Client: The target is a bacterial restriction alleviation protein of the Lar family.

Target sequence: MKRELLWYKICPFCNQGRLFIFKNLDANKLYLHCEECERGYYDPSQISVENSFLTLQEDFEAVAATSADIKEYGWGELEINA

Starting nanobody: DVQLVESGGGLVQPGGSLRLSCVASGFTSDIKIMGWVRQAPGKGLEWVSEIFLGKATLYADSVKGRFAISRDNAKNTLYLQMNRLKPEDTAVYYCARGETVDDDYDYAGQGTQVTVSS

Predicted starting complex, target first:
Amino acid sequence: MKRELLWYKICPFCNQGRLFIFKNLDANKLYLHCEECERGYYDPSQISVENSFLTLQEDFEAVAATSADIKEYGWGELEINA
Amino acid sequence: DVQLVESGGGLVQPGGSLRLSCVASGFTSDIKIMGWVRQAPGKGLEWVSEIFLGKATLYADSVKGRFAISRDNAKNTLYLQMNRLKPEDTAVYYCARGETVDDDYDYAGQGTQVTVSS
Repeated sequence: MKRELLWYKICPFCNQGRLFIFKNLDANKLYLHCEECERGYYDPSQISVENSFLTLQEDFEAVAATSADIKEYGWGELEINA
Repeated sequence: DVQLVESGGGLVQPGGSLRLSCVASGFTSDIKIMGWVRQAPGKGLEWVSEIFLGKATLYADSVKGRFAISRDNAKNTLYLQMNRLKPEDTAVYYCARGETVDDDYDYAGQGTQVTVSS
């Protein structure tokens, strides 16, 4: 099985994890989810500790964002990695 | 030592439902991926579904809209809700885990049999 997960930058809090792009299905928003510290960020222009949330403390359903989601939700101008 | 124990399989008619459970024990560290794979009689392993980083779900096209994966962190338990079952879903279902999103699963349980037949 080959996973195709899209990610943006290295997490500024832990400086170790990639920020994977997920879609919060409950809020109908994209967000960044750190693979190491599991902090989340809704605004890709404001990736800071002050603008972060603890993803596992919030109860919502999510999926990995697709390339179509990137465009639909207005993240198309970001340099997205695969 | 690591152990995954699947349960909840059985015989069901087409159109029916089953809920599989997978209880993880011996793990105290981070699990980045948990998922389900299946093996039909005489066939290879087929990936079914997984949960990434405790939140994001992903499904094989053949089960989208019919199966739902979930996890209860307090019970260290992974679930697979299987609805609208078809004869093609007949297989041994294995629970699996991985420590990184980049690699294959590194451990799987013994499996639970699901049989969908009239």

Consultant: All structures and outcomes here are computed rather than measured, so experiments might show something different.

Client: What is the net effect on binding of mutating the nanobody with D102R, D103Y and Y105D?

Consultant: A large predicted loss. Binder Asp102 starts with a salt bridge to target Arg18, and binder Asp103 with a backbone hydrogen bond to target Arg3. The variant has no reliable pose, though reversing the charge beside that Arg18 plausibly causes repulsion.

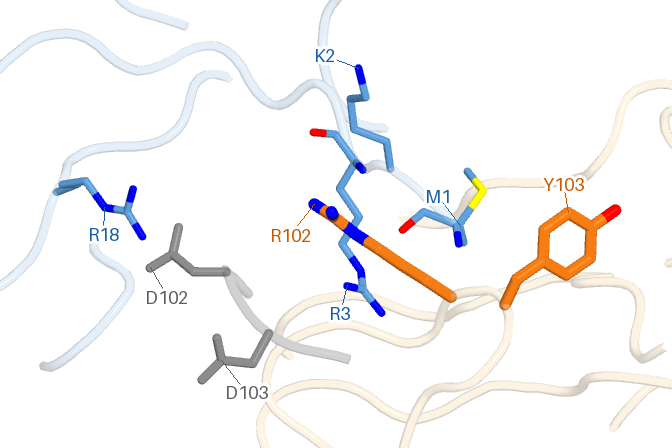
D102R and D103Y are laid onto the earlier pose near target Arg3 and Arg18, with old side chains gray, new ones orange and target residues blue. Throughout, dashed lines are the polar contacts of just the one model drawn; a bond that most other predictions lack is treated as absent in the text.

Client: How does the I33W, V101W, D103W variant bind compared with the start?

Consultant: Far more weakly, by prediction. Binder Trp101 and Trp103 find contacts, but position 33 nearly loses target Arg3, position 101 leaves target Leu5, and the salt bridge to target Arg18 disappears. Three tryptophans may be too bulky here.

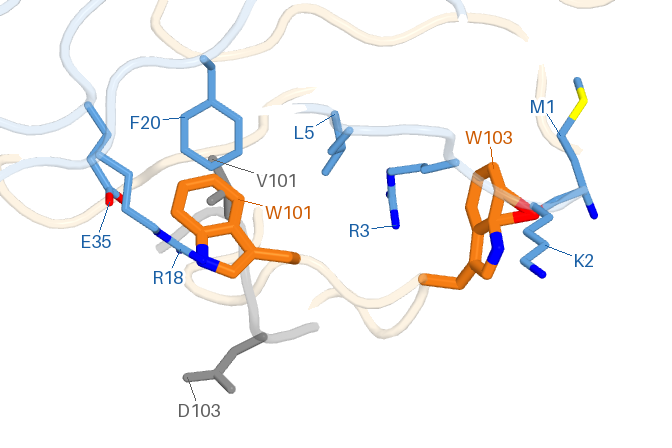
V101W and D103W are shown with target Met1, Arg3, Leu5, Arg18 and Phe20.

Client: Would M34E with L58F make the binder better?

Consultant: Probably not; predicted binding looks unchanged. Binder Leu58 only grazes target Met1, whereas phenylalanine packs against target Leu5 and Ala64. Binder residue 34 makes no steady contact either way. Binder Asp30 also comes near target Glu36, and those like charges may offset the new packing.

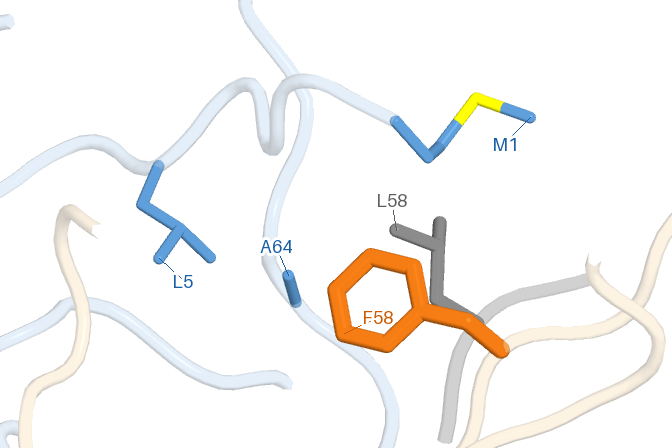
L58F is shown with target Met1, Leu5 and Ala64.

Client: Are I33Q and K55T expected to increase affinity?

Consultant: No; a large decrease is expected, with no dependable pose. Binder Ile33 rests against target Arg3. Binder Lys55 lies along target His33 and Phe60 and hydrogen-bonds to the target backbone at Glu58 and Phe60. Threonine probably lacks that reach.

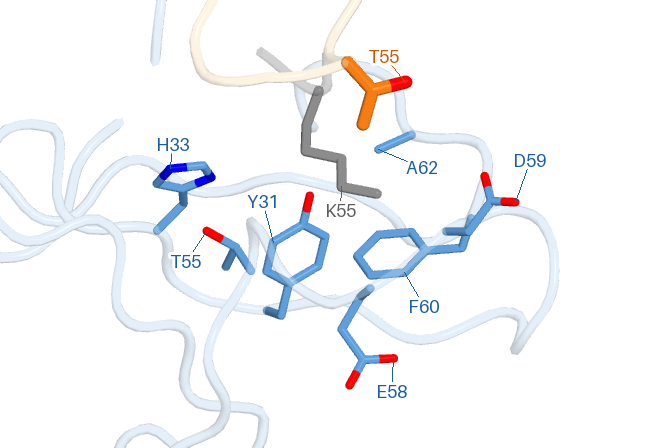
K55T is shown with target His33, Glu58 and Phe60.

Client: Compared with the start, do F52M, L53H and Y105D improve binding?

Consultant: No, modelled binding declines sharply, and the variant cannot be placed with confidence. In the start, binder Phe52 contacts target Arg3 and Leu5, while binder Leu53 nestles against target Phe22, His33 and Glu35. A more polar histidine may suit that partly aromatic patch poorly.

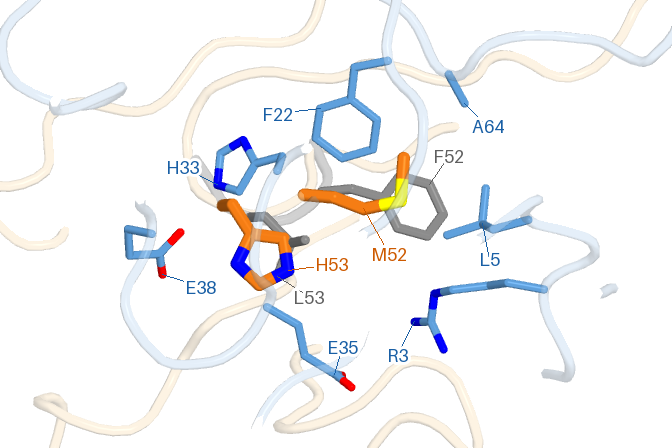
L53H and F52M are shown with target Arg3, Leu5, Phe22 and His33.

Client: Is binding diminished in the K55R, T57S variant?

Consultant: Yes, greatly, in the prediction. Arginine keeps the lysine's hydrogen bonds and adds one to the backbone of target Thr55, but leaves target His33. Binder Thr57 makes two hydrogen bonds to the target strand at Ala62, one backbone to backbone, and serine keeps neither. These conservative mutations may loosen that strand pairing.

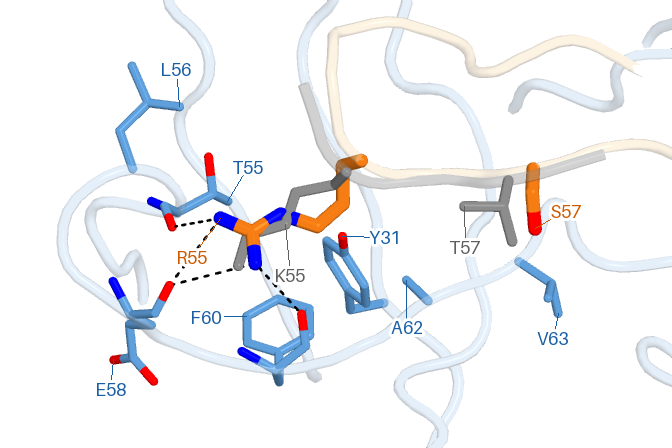
K55R and T57S are shown with target Thr55, Glu58, Phe60 and Ala62.

Client: What is the net effect of F52V with V101L?

Consultant: A predicted gain in binding, making this the current lead. Binder residue 52 trades target Arg3 and Leu5 for Phe22, while binder Leu101 covers target Leu5 and Phe20 as valine does. Aliphatic side chains plausibly suit these hydrophobic spots, but neither mutation can be credited alone.

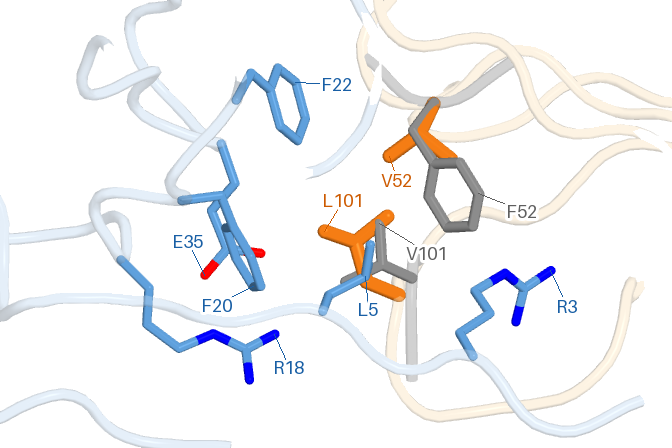
V101L and F52V are shown with target Arg3, Leu5, Phe20 and Phe22.

Client: Describe how the T100S, L101V variant binds compared with the current lead.

Consultant: It is predicted to bind more tightly and becomes the current lead, keeping F52V. The restored binder Val101 retains the packing and adds a backbone hydrogen bond to target Arg3, which binder residue 100 now brushes. Binder Lys32 and Lys55 gain hydrogen bonds to the target backbone at Glu35 and Thr55, respectively, although binder Val52 leaves target Phe22. The loops may be settling more favorably.

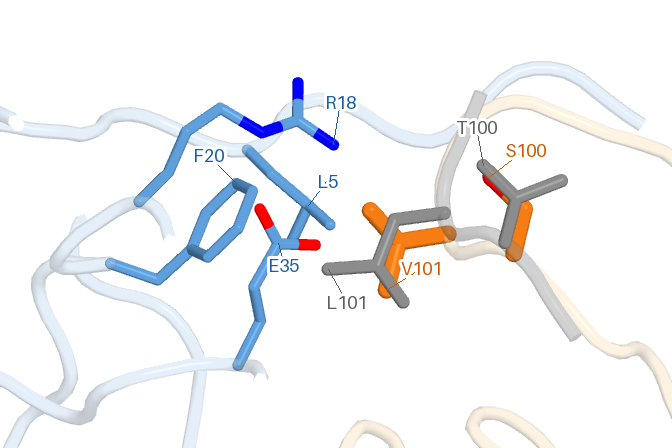
L101V and T100S are shown with target Leu5, Arg18, Phe20 and Glu35.

Client: Would L53F with G54L make the binder better?

Consultant: Probably not; it looks far worse. Binder Phe53 touches the same residues as leucine but loses the backbone hydrogen bond to target His33. Binder Leu54 packs against target Leu56, which glycine only skims, and binder Lys32 switches its salt bridge from target Glu36 to Glu38. Added bulk, or losing glycine's flexibility, may distort the loop.

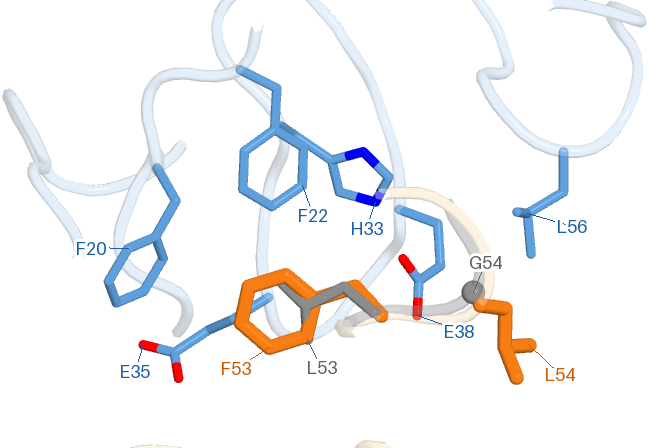
L53F and G54L are shown with target Phe20, Phe22, His33 and Leu56.

Client: Are A56P and D104E expected to raise affinity?

Consultant: No; a steep drop is expected, with no trustworthy pose. Binder Ala56 fits against target Phe22 and Val63, while binder Asp104 hardly reaches target Met1. Proline restricts the backbone and could upset the adjacent strand pairing.

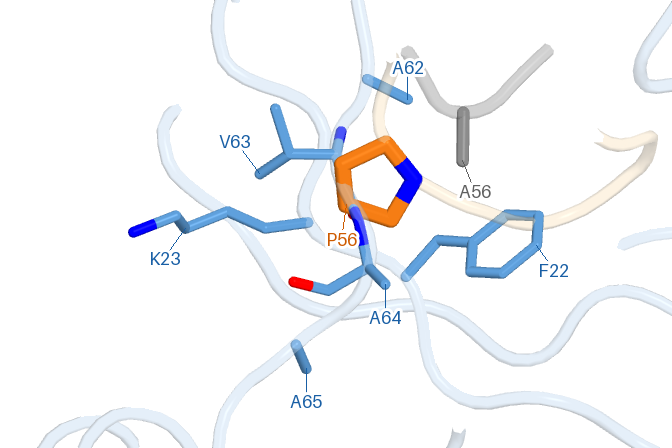
A56P is laid onto the earlier pose near target Phe22, Ala62 and Val63.

Client: Against the current lead, does the I33Y, E50Q, L53F version have improved binding?

Consultant: No, predicted binding declines greatly, and its placement is uncertain. Binder Ile33 and Glu50 both press against target Arg3, the glutamate forming a salt bridge that neutral glutamine cannot. The larger rings at binder positions 33 and 53 may also crowd the interface.

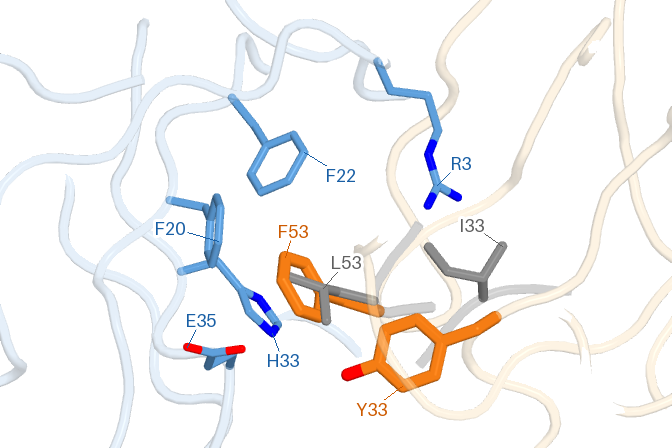
L53F and I33Y are shown with target Arg3, Phe20, Phe22 and His33.

Client: Is binding diminished by D30S with G54R?

Consultant: No, it is predicted to stay about the same, so the current lead stands. Binder residue 30 has no steady contact in either form. Binder Arg54 adds a salt bridge to target Glu38 and packing against target Leu56; the contacts do not explain why no gain follows.

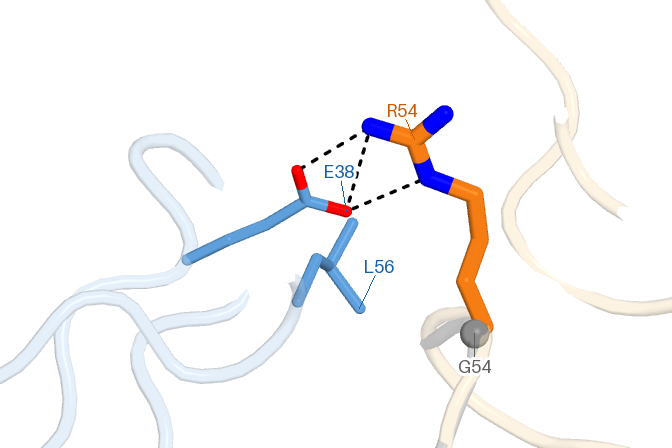
G54R is shown with target Glu38 and Leu56.

Client: What is the net effect of K55Y with V101Y?

Consultant: A large loss in computed binding, with no convincing pose. Tyrosine probably cannot reproduce binder Lys55's hydrogen bonds to the target backbone at Thr55, Glu58 and Phe60. It may also be too large where binder Val101 meets target Leu5 and Phe20.

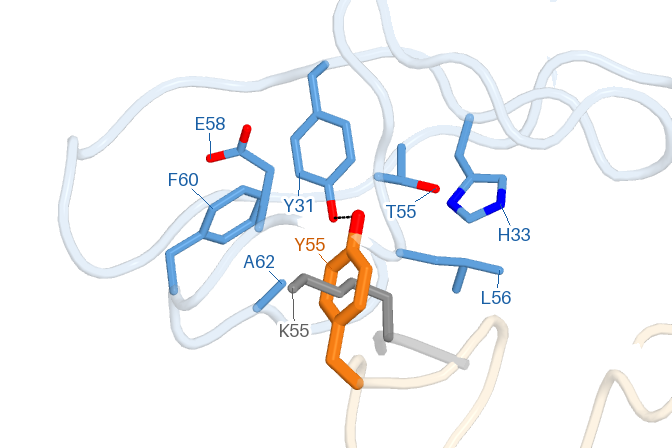
K55Y is shown with target His33, Thr55, Glu58 and Phe60.

Client: How does the S29G, M34E, L58F variant compare with the current lead?

Consultant: It binds more tightly in the prediction and becomes the current lead. Binder residue 58 goes from no steady contact to packing against target Leu5 and Ala64, while binder residues 29 and 34 still make none. Binder Lys55 gains target Phe22 but loses its bond to target Thr55, and binder Asp30 again nears target Glu36. M34E with L58F is neutral in the earlier trial, so the difference may involve S29G or the intervening F52V and T100S.

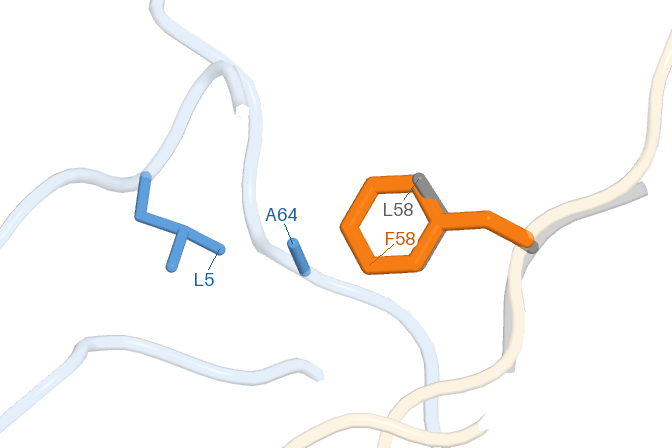
L58F is shown with target Leu5 and Ala64.

Client: Would I33Q with K55T make this current lead better?

Consultant: Probably not; it again looks far worse. Binder Gln33 swaps packing for a hydrogen bond to target Arg3, but threonine loses the lysine's bonds and scarcely reaches target His33 and Phe60. Elsewhere, binder Trp47 leaves target Met1, and binder Leu53 and Asp103 lose their backbone hydrogen bonds, suggesting widespread loosening.

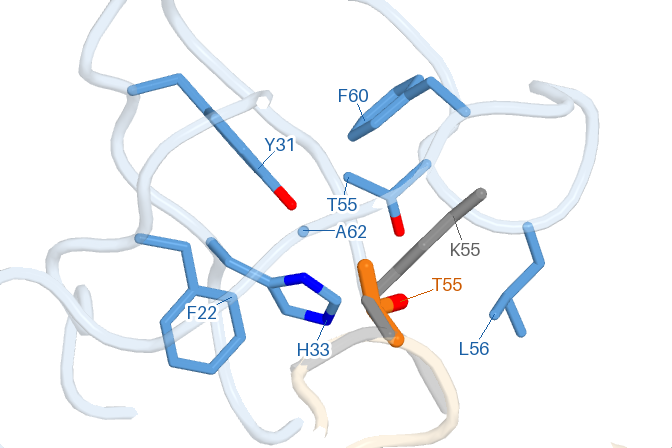
K55T is shown with target Tyr31, His33, Phe60 and Ala62.

Client: Are K55S and V101A expected to increase affinity?

Consultant: No; a large decrease is expected. Binder Ser55 keeps only its contact with target Phe22. Binder Ala101 retains the backbone bond to target Arg3 but loses target Leu5 and Phe20, and binder Asp104 loses a hydrogen bond to target Met1. Both new side chains seem too short.

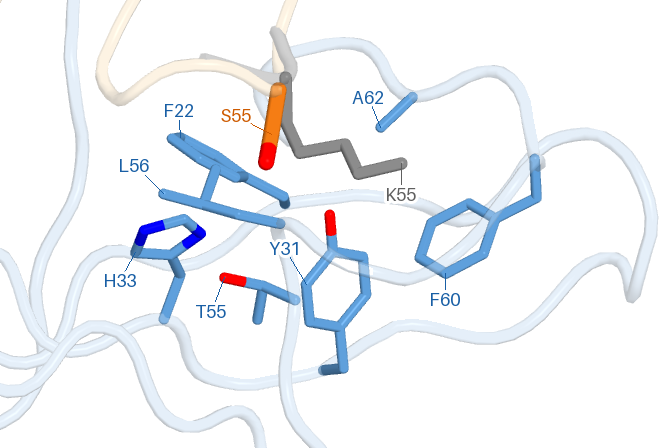
K55S is shown with target Phe22, His33, Leu56 and Phe60.

Client: Which design is best overall?

Consultant: The one carrying S29G, M34E, F52V, L58F and T100S. It is predicted to bind far better than the start, with a confidently modelled interface.

Final sequence: DVQLVESGGGLVQPGGSLRLSCVASGFTGDIKIEGWVRQAPGKGLEWVSEIVLGKATFYADSVKGRFAISRDNAKNTLYLQMNRLKPEDTAVYYCARGESVDDDYDYAGQGTQVTVSS

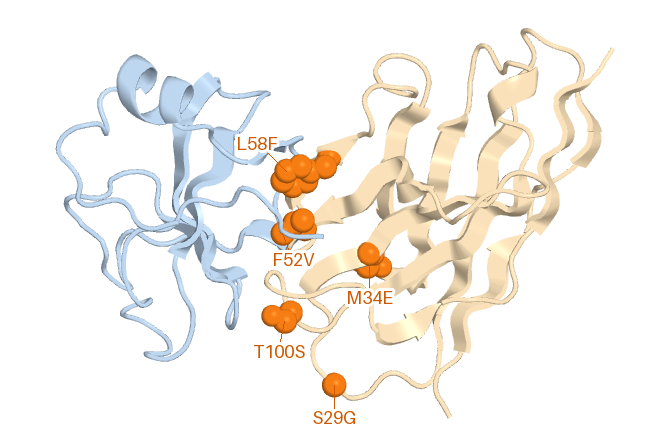
The final complex shows the target in pale blue and the binder in pale orange, with side chains that differ from the start as orange spheres.

Client: What does this target want from a binder?

Consultant: The predictions favor binder Leu53 against target Phe20, Phe22 and His33, Lys55 reaching the target backbone, and a small Ala56 beside Thr57, which pairs with the target strand. They favor a medium aliphatic side chain at binder position 101, and accommodate binder Val52 and Phe58, the latter over target Leu5 and Ala64. Acidic binder Glu50 and Asp102 meet target Arg3 and Arg18, with binder Ile33 also against Arg3 and binder Lys32 pairing with target Glu36.

They disfavor variants that replace binder Lys55, remove those acids, put aromatic rings at 33, 53 or 101, or disturb 56 and 57. Because every trial combines mutations, these individual preferences remain inferences.